Designing a minibinder against a Brevibacterium MerR family regulator

The target is a MerR family transcriptional regulator from Brevibacterium, and the sequence may cover just one domain of it.

Target sequence: MKIGDAAAQLGTAAHVLRHWEDEGVVVPDRTASGHRDYSTEHLSRCRIVLSCQSVGMSLAEIRAILHRGEAGRTEVIAARLSAIRAQRTSLDSAEKFLLHVRSCRHDLMTRCPECSEYAG

Starting minibinder, 91 residues: MSEEEVIEKFKERFNEIAEEKEKEGEEPRFSVVSKIASELGIVGPEFDELIREVIRDILLKGKESVSDKLYDYLVRDYAEEFDEVLEELKQ

Backbone model:
Amino acid sequence: MKIGDAAAQLGTAAHVLRHWEDEGVVVPDRTASGHRDYSTEHLSRCRIVLSCQSVGMSLAEIRAILHRGEAGRTEVIAARLSAIRAQRTSLDSAEKFLLHVRSCRHDLMTRCPECSEYAG
Amino acid sequence: MSEEEVIEKFKERFNEIAEEKEKEGEEPRFSVVSKIASELGIVGPEFDELIREVIRDILLKGKESVSDKLYDYLVRDYAEEFDEVLEELKQ
């Protein structure tokens, strides 16, 4: 599959796929004419990269996870899980705040003690 | 900047960075193109269109309109886009 077709299927752009290749994250095959050829396997790896990025992982972290023998892989996974749990807690607090604001009858949120408590 | 000015700035910046890389014994990579696009404020879909526009300009003006380093890089790393733009120009 050509790079343009691969990007379209993934919902991304060709320059993104070039960037991942340049960083060694996903390296497609090359045809005799020099065109990139993305296999089904390459596309599956690209979808994993997109999923990892959606939770805030850097390409360096993703590369470490995708290469089985890379030192520090377990530590990268553990650190990312910890960050995800912290983000979850923050989002829960934001949700509680917005639910309160929706039902709050004060003219200004800064005049409500409960709103100020969420601001910290 | 006009489209023509953006293309010429891209060519100029690529040549400057490629000369710096050559002094370090390095060949130009995608990171060079990405850096220049960032300097020009070009992101997302506009990035890929910029490269196709540069290729179109070279095909219309001839190989002498661009340095050997930029031409060789584009032929190597954008071979598919060269073929696509050439086909578009035949229509």
């Amino acid at each position: 599959m050509k790079i343009g077709d691969a990007a379209a299927q993934l919902g991304t752009a060709a320059h993104v796929l070039r960037h991942w290749e340049d960083e060694g994250v996903v390296v497609p095959d090359r045809t005799a004419s020099g065109h990139r050829d993305y296999s089904t396997e390459h596309l599956s790896r690209c979808r994993i990269v997109l999923s990892c990025q959606s939770v805030g992982m850097s390409l360096a972290e993703i590369r470490a996870i995708l290469h089985r023998g890379e030192a520090g892989r377990t530590e990268v996974i553990a650190a990312r899980l910890s960050a995800i749990r912290a983000q979850r807690t923050s989002l829960d607090s934001a949700e509680k705040f917005l639910l309160h604001v929706r039902s709050c009858r004060h003219d200004l949120m800064t005049r409500c003690p409960e709103c100020s408590e969420y601001a910290g | 900047m006009s489209e023509e000015e953006v293309i010429e700035k891209f060519k100029e910046r690529f040549n400057e960075i490629a000369e710096e890389k050559e002094k370090e014994g390095e060949e130009p990579r995608f990171s060079v193109v990405s850096k220049i696009a960032s300097e020009l404020g070009i992101v997302g879909p506009e990035f890929d269109e910029l490269i196709r526009e540069v290729i179109r300009d070279i095909l219309l003006k001839g190989k002498e309109s661009v340095s050997d380093k930029l031409y060789d890089y584009l032929v190597r790393d954008y071979a598919e886009e060269f073929d696509e733009v050439l086909e578009e120009l035949k229509q």

The site is largely polar. It includes the target's helical residues Ala14, His15, Arg18 and Asp22, its strand residues Arg30, His35 and Arg36, and its loop residues Lys2 and Ala13. All structures and outcomes below are computed predictions, and none has been checked by experiment.

Each mutant is made from, and compared with, the baseline, meaning the best design so far.

1. Predicted binding verdict for Ser31Asn, Tyr78His and Asp83Asn in the binder: much worsened. In the baseline, Ser31 hydrogen-bonds through its backbone to target Asp22, while in helix 4 Tyr78 rests against target Arg18 and Asp83 hydrogen-bonds to target His35. The mutant cannot be placed reliably on the target, and the damage cannot be assigned to one swap.

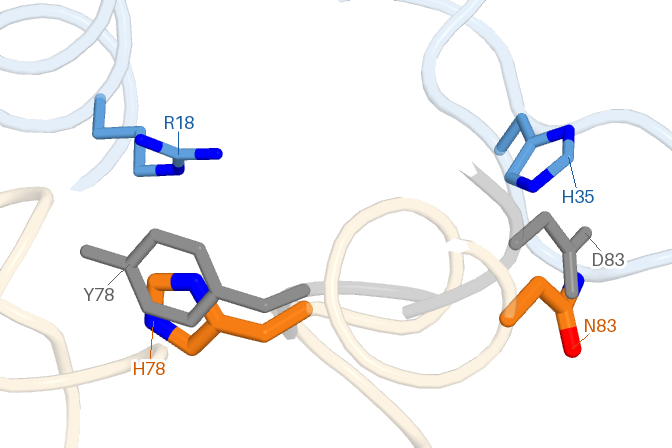
Tyr78His and Asp83Asn, with old side chains in gray, new ones in orange, and target Arg18 and His35 in blue. Dashes in these pictures mark polar contacts in a single prediction; only those that persist from model to model count as bonds in the text.

2. According to the prediction, Phe47Tyr with Asp83Glu makes the binder worse at holding the target. Phe47, in helix 3, lies against target His15, and Asp83 bonds to target His35. An added hydroxyl and a longer acid look conservative, yet together they leave no dependable binding geometry.

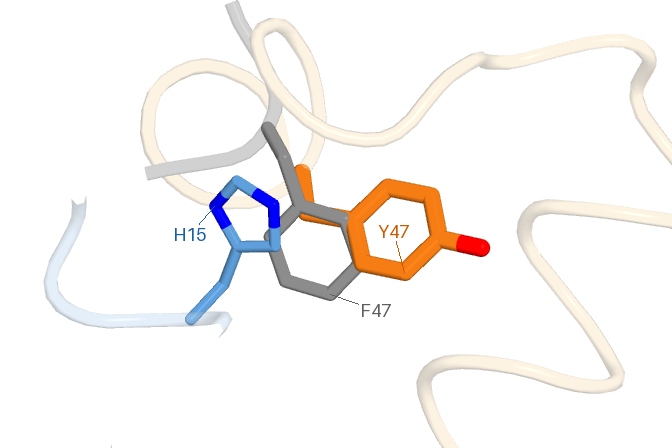
Phe47Tyr beside target His15.

3. Against the baseline, the mutant with Gly44Ala, Asp48Glu and Glu80Ala likely loses heavily on predicted binding. Loop residue Gly44 only grazes target His15, but Asp48, in helix 3, hydrogen-bonds to the backbone of target Ala14 and His15, and Glu80 to that of target Ile3. Such bonds need precise spacing, so lengthening one acid and removing another may be why no convincing complex emerges.

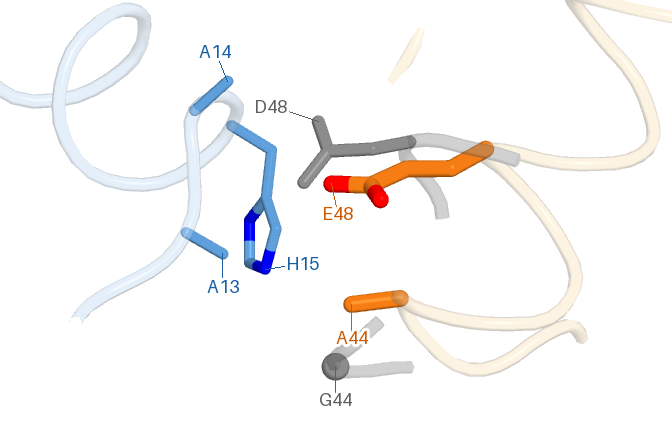
Asp48Glu and Gly44Ala near target Ala13, Ala14 and His15.

4. Predicted binding verdict for Val43Glu: steady. This binder loop position makes no lasting target contact with either side chain, so the new charge presumably has nothing to pair with. The swap is not kept.

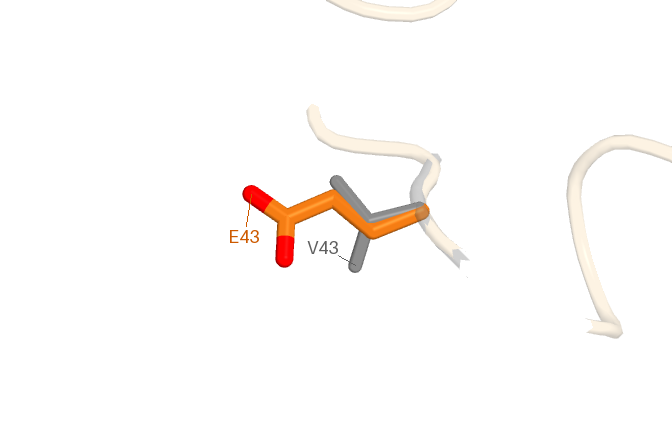
Val43Glu, with no target residue near enough to draw.

5. According to the prediction, Arg29Asn with Glu81Met leaves the binder far less able to hold the target. Loop residue Arg29 forms a salt bridge with target Asp22, as Glu81 does with target Arg18. Neutral replacements cannot supply that charge pairing, a plausible reason the mutant finds no clear docking position.

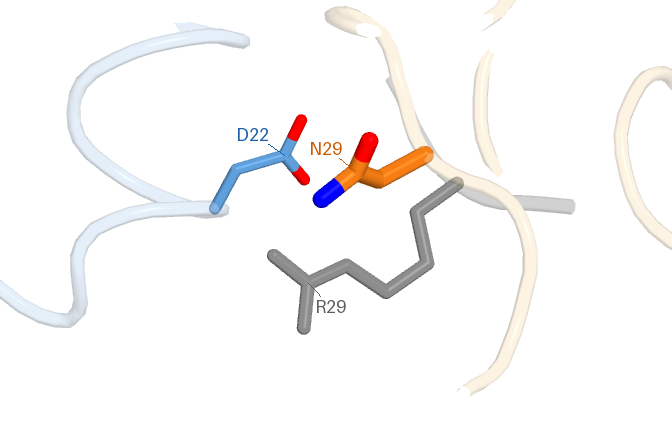
Arg29Asn beside target Asp22.

6. Against the baseline, the combination of Phe30Val, Phe47Ile and Asp77Glu likely wins on predicted binding. In helix 2, Val30 still touches target Arg18 and Asp22 but gives up His15 and His19, while Ile47 stays against target His15. In helix 4, Glu77 keeps its backbone hydrogen bonds to target Arg18 and Arg36, and its salt bridge moves from target Arg30 to Arg36. This mutant alone cannot say which swap helps. All three enter the baseline.

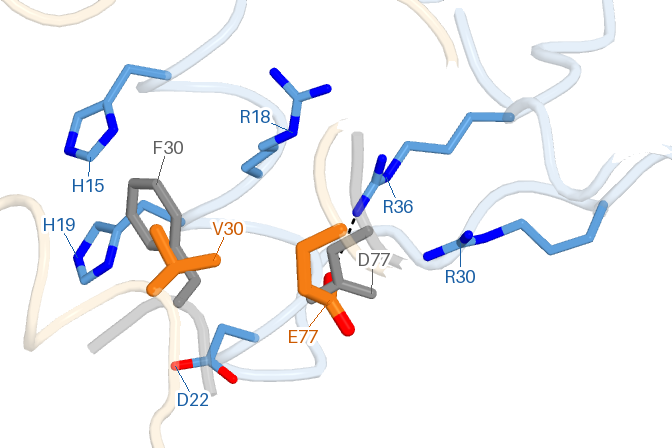
Phe30Val and Asp77Glu with target His15, Arg18, His19, Asp22, Arg30 and Arg36.

7. Predicted binding verdict for Ser34Thr, Asp48Trp and Glu81Gln: sharply worsened. Ser34, in helix 2, normally hydrogen-bonds to target His15. Bulky tryptophan probably cannot copy the fit of Asp48 against the target backbone, and glutamine lacks the charge that pairs with target Arg18. These are inferences, since the mutant's placement is uncertain.

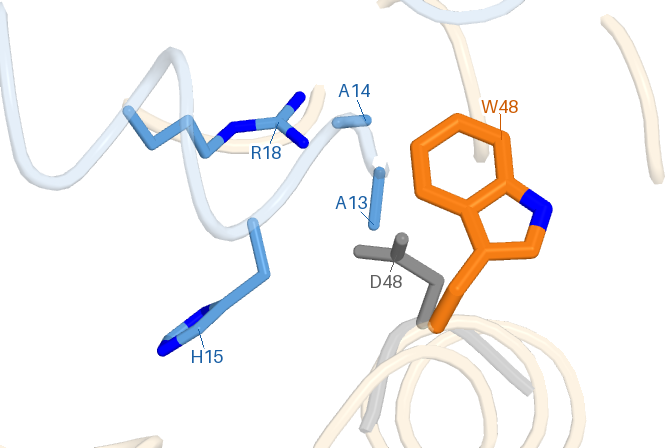
Asp48Trp, laid onto the earlier design's pose, with target Ala13, Ala14, His15 and Arg18.

8. According to the prediction, the reversal Glu77Asp weakens the binder's hold. Asp77 keeps the backbone bonds and pairs with target Arg30 as well as Arg36. Elsewhere, binder Arg29 gains a salt bridge to target Glu23, and Asp48 loses its packing against target Ala14. This single swap shows that glutamate is favored here, although the contacts do not explain why.

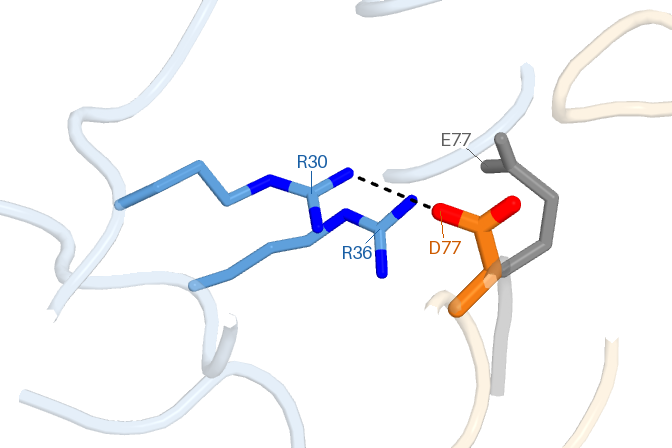
Glu77Asp with target Arg30 and Arg36.

9. Against the baseline, Ile51Met is expected to win on binding. Neither residue at this helix 3 position touches the target consistently, and the only contact change is that binder Asp48 stops packing against target His15. An adjustment within the binder is possible, but that is a guess. Met51 is carried forward.

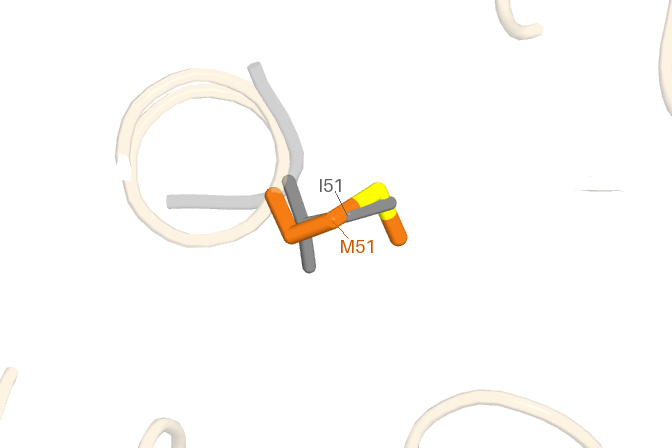
Ile51Met, with no target residue close enough to show.

10. Predicted binding verdict for Asp48Gly: much worsened. The swap removes the side chain that hydrogen-bonds to the backbone of target Ala14 and His15, and no reliable complex remains. This isolates position 48 as important, probably as an anchor, though glycine may also loosen helix 3.

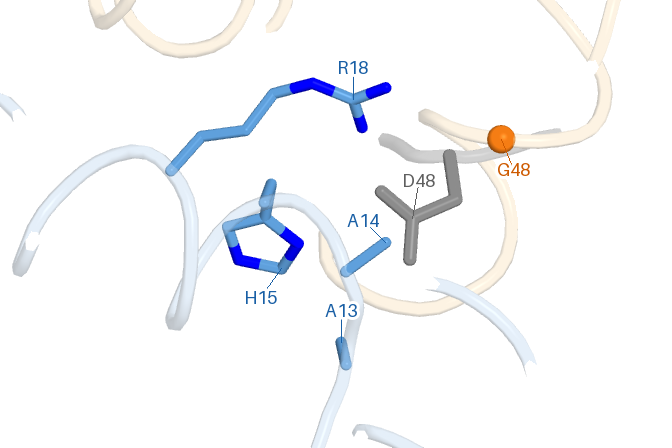
Asp48Gly with target Ala13, Ala14, His15 and Arg18.

11. According to the prediction, Ser34Gln with Glu80Gln makes the binder far worse at holding the target. Gln34 leans on target His15 without serine's hydrogen bond. Gln80 keeps a bond to the backbone of target Arg36 but loses the salt bridges that Glu80 makes with target Arg18 and Arg36 in this baseline. Binder Asp48 picks up a bridge to target Arg18, evidently without compensating. Either swap could be responsible.

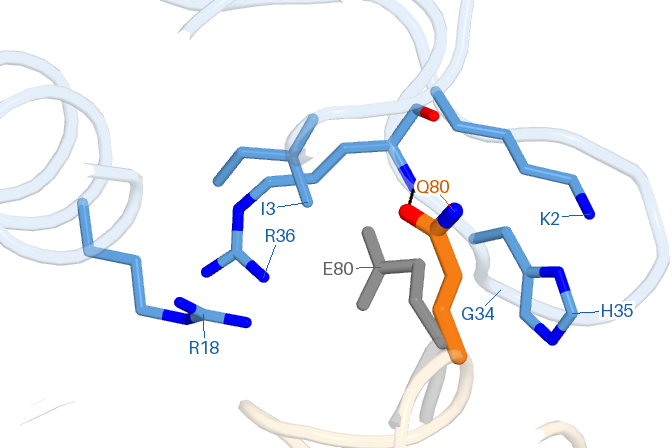
Glu80Gln among target Lys2, Ile3, Arg18, Gly34, His35 and Arg36.

12. Against the baseline, Arg29Tyr with Ser34Thr likely loses by a wide margin on modelled binding. Tyrosine cannot form the salt bridge to target Asp22, and threonine's extra methyl may disturb the hydrogen bond to target His15. There is no trustworthy bound structure in which to check either idea.

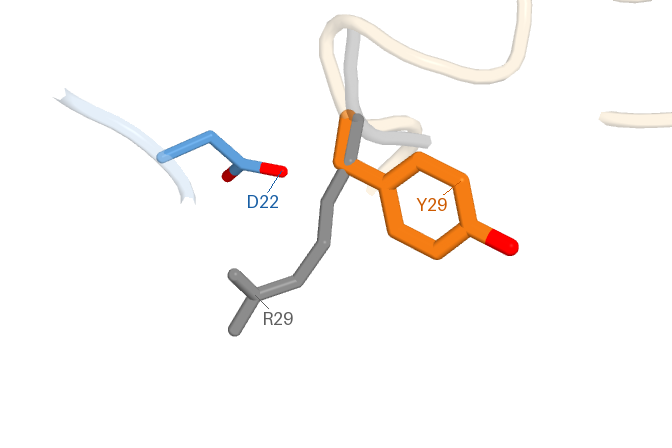
Arg29Tyr beside target Asp22.

13. Predicted binding verdict for Asp48Tyr with Glu81Ala: greatly worsened. A large ring replaces the small acid at the backbone of target Ala14 and His15, and alanine cannot pair with target Arg18. As with the earlier swaps of Asp48, the binder has no well-defined placement.

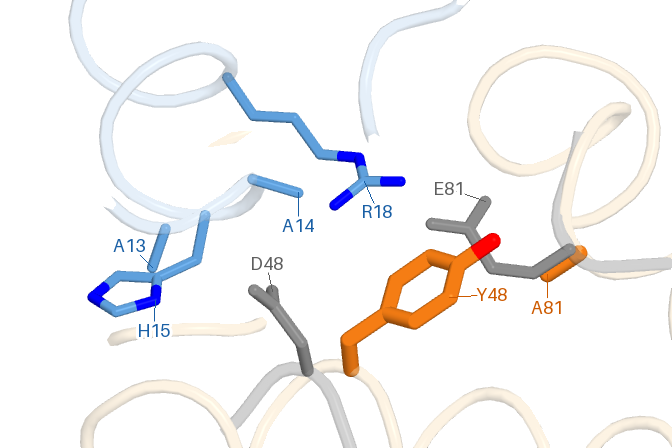
Asp48Tyr and Glu81Ala with target Ala13, Ala14, His15 and Arg18.

14. According to the prediction, Arg29Lys, Glu77Leu and Glu81Ala together loosen the binder's hold. Lys29 touches target Asp22 without a salt bridge, Leu77 keeps its backbone bonds but cannot pair with target Arg30 or Arg36, and Ala81 hardly reaches target Arg18. Lost charge pairing is the likely cost, despite a new bridge from binder Asp48 to target Arg18.

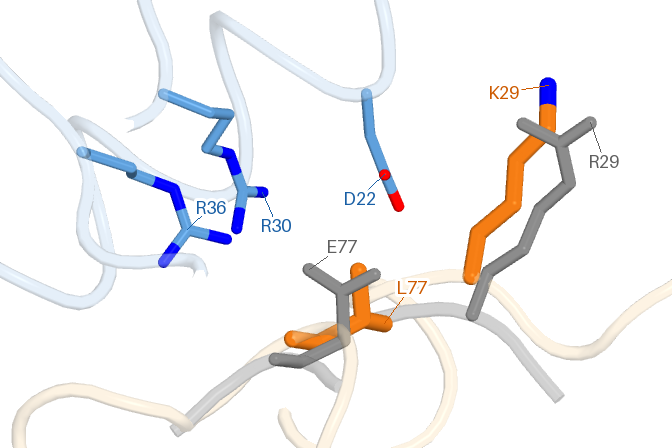
Glu77Leu and Arg29Lys with target Asp22, Arg30 and Arg36.

15. Against the baseline, the mutant with Ser34Asp, Arg76Leu and Ala79Val likely ties on predicted binding. Asp34 preserves the hydrogen bond to target His15. In helix 4, Leu76 loses a backbone hydrogen bond to target Arg30, while Val79 settles against target His35, which alanine only brushes. Gain and loss may cancel, and none of these swaps is kept.

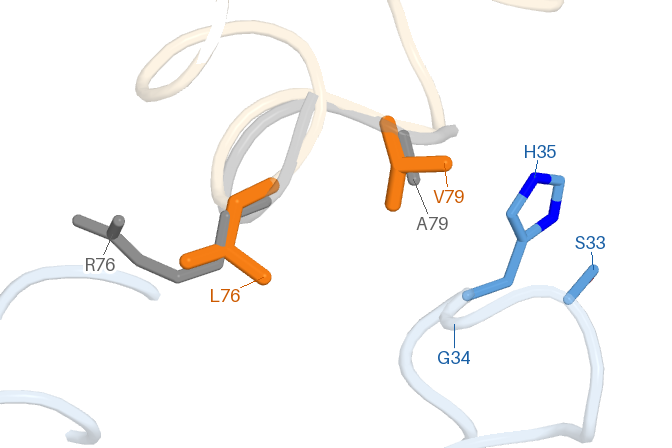
Ala79Val and Arg76Leu near target Ser33, Gly34 and His35.

16. Predicted binding verdict for Asp48Leu with Glu81Thr: much worsened. Leucine branches like aspartate but its side chain cannot hydrogen-bond to the target backbone, and threonine offers target Arg18 no charge. Those losses may explain why the mutant fails to dock convincingly.

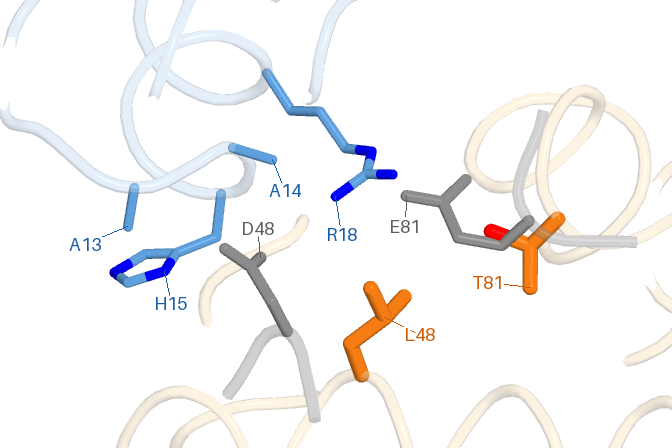
Asp48Leu and Glu81Thr with target Ala13, Ala14, His15 and Arg18.

17. According to the prediction, Glu3Lys with Pro45Leu makes the binder better at holding the target. In helix 3, Leu45 sits against target Ala13, which proline scarcely reaches. Binder position 3, in helix 1, has no stable target contact either way. Binder Glu80 trades its salt bridges for a hydrogen bond to the backbone of target Ile3. The added nonpolar contact may help, but the swaps are not tested separately. Both are kept.

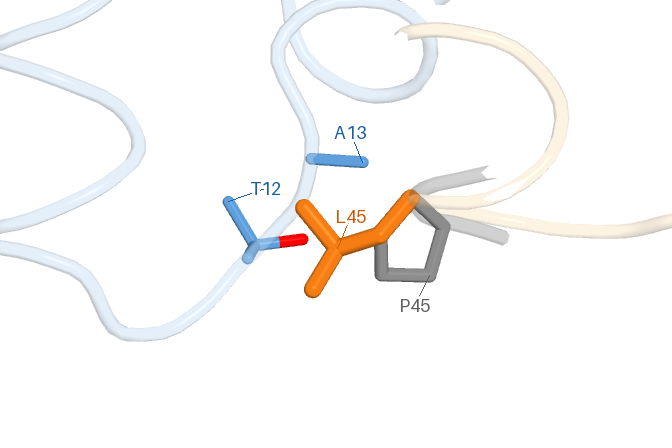
Pro45Leu beside target Thr12 and Ala13.

18. Against the baseline, Val33Ile with Glu77Pro is expected to lose on binding. In helix 2, Ile33 touches target His15 as valine does. Pro77 retains the backbone bonds but drops the salt bridges to target Arg30 and Arg36, and may strain helix 4. Binder Arg76 now lies near the like-charged target Arg30, and Glu80 loses its bond to target Ile3. These changes seem to outweigh new contacts from binder Val30.

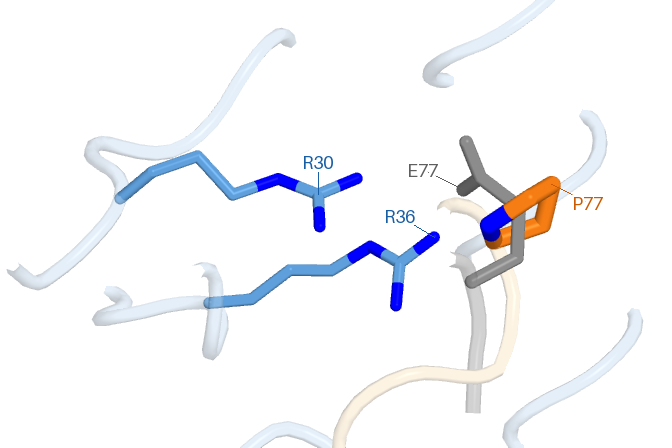
Glu77Pro with target Arg30 and Arg36.

The best design overall is mutant 17, which carries Glu3Lys, Phe30Val, Pro45Leu, Phe47Ile, Ile51Met and Asp77Glu. It is predicted to bind far better than the starting design, with a confidently modelled interface.

Final sequence: MSKEEVIEKFKERFNEIAEEKEKEGEEPRVSVVSKIASELGIVGLEIDELMREVIRDILLKGKESVSDKLYDYLVREYAEEFDEVLEELKQ

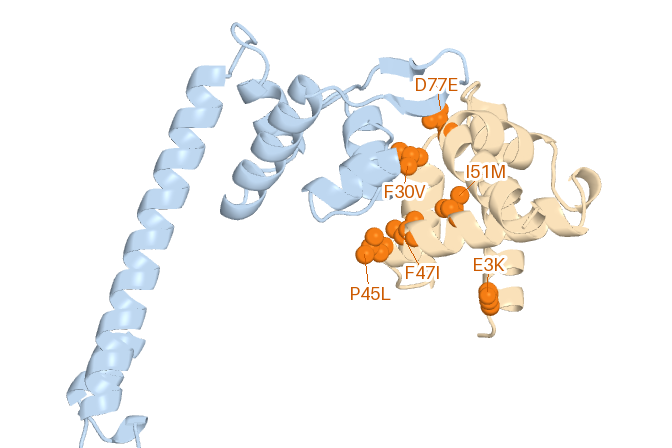
The whole final complex, with the target pale blue, the binder pale orange and side chains that differ from the start as orange spheres.

The predictions favor a binder that meets this target's backbone and charges with well-placed polar groups. The clearest case is Asp48, a short acid facing the backbone of target Ala14 and His15. Every mutant replacing it fares far worse, although only glycine is tried alone. At binder position 77, facing target Arg30 and Arg36, glutamate is preferred to aspartate. Combined swaps also suggest keeping Arg29 opposite target Asp22, Glu81 and Tyr78 at target Arg18, Glu80 and Asp83 near target His35, and a small hydrogen-bonding residue, serine or aspartate, at position 34.

Around those contacts, the favored design uses aliphatic side chains: Val30 against target Arg18 and Asp22, Val33 and Ile47 against target His15, and Leu45 against target Ala13. Met51 is favored too, despite making no steady contact. The changes to avoid, on these predictions, are replacing Asp48, shortening Glu77, and neutralizing the binder's partners for target Arg18, Asp22, Arg30 and Arg36.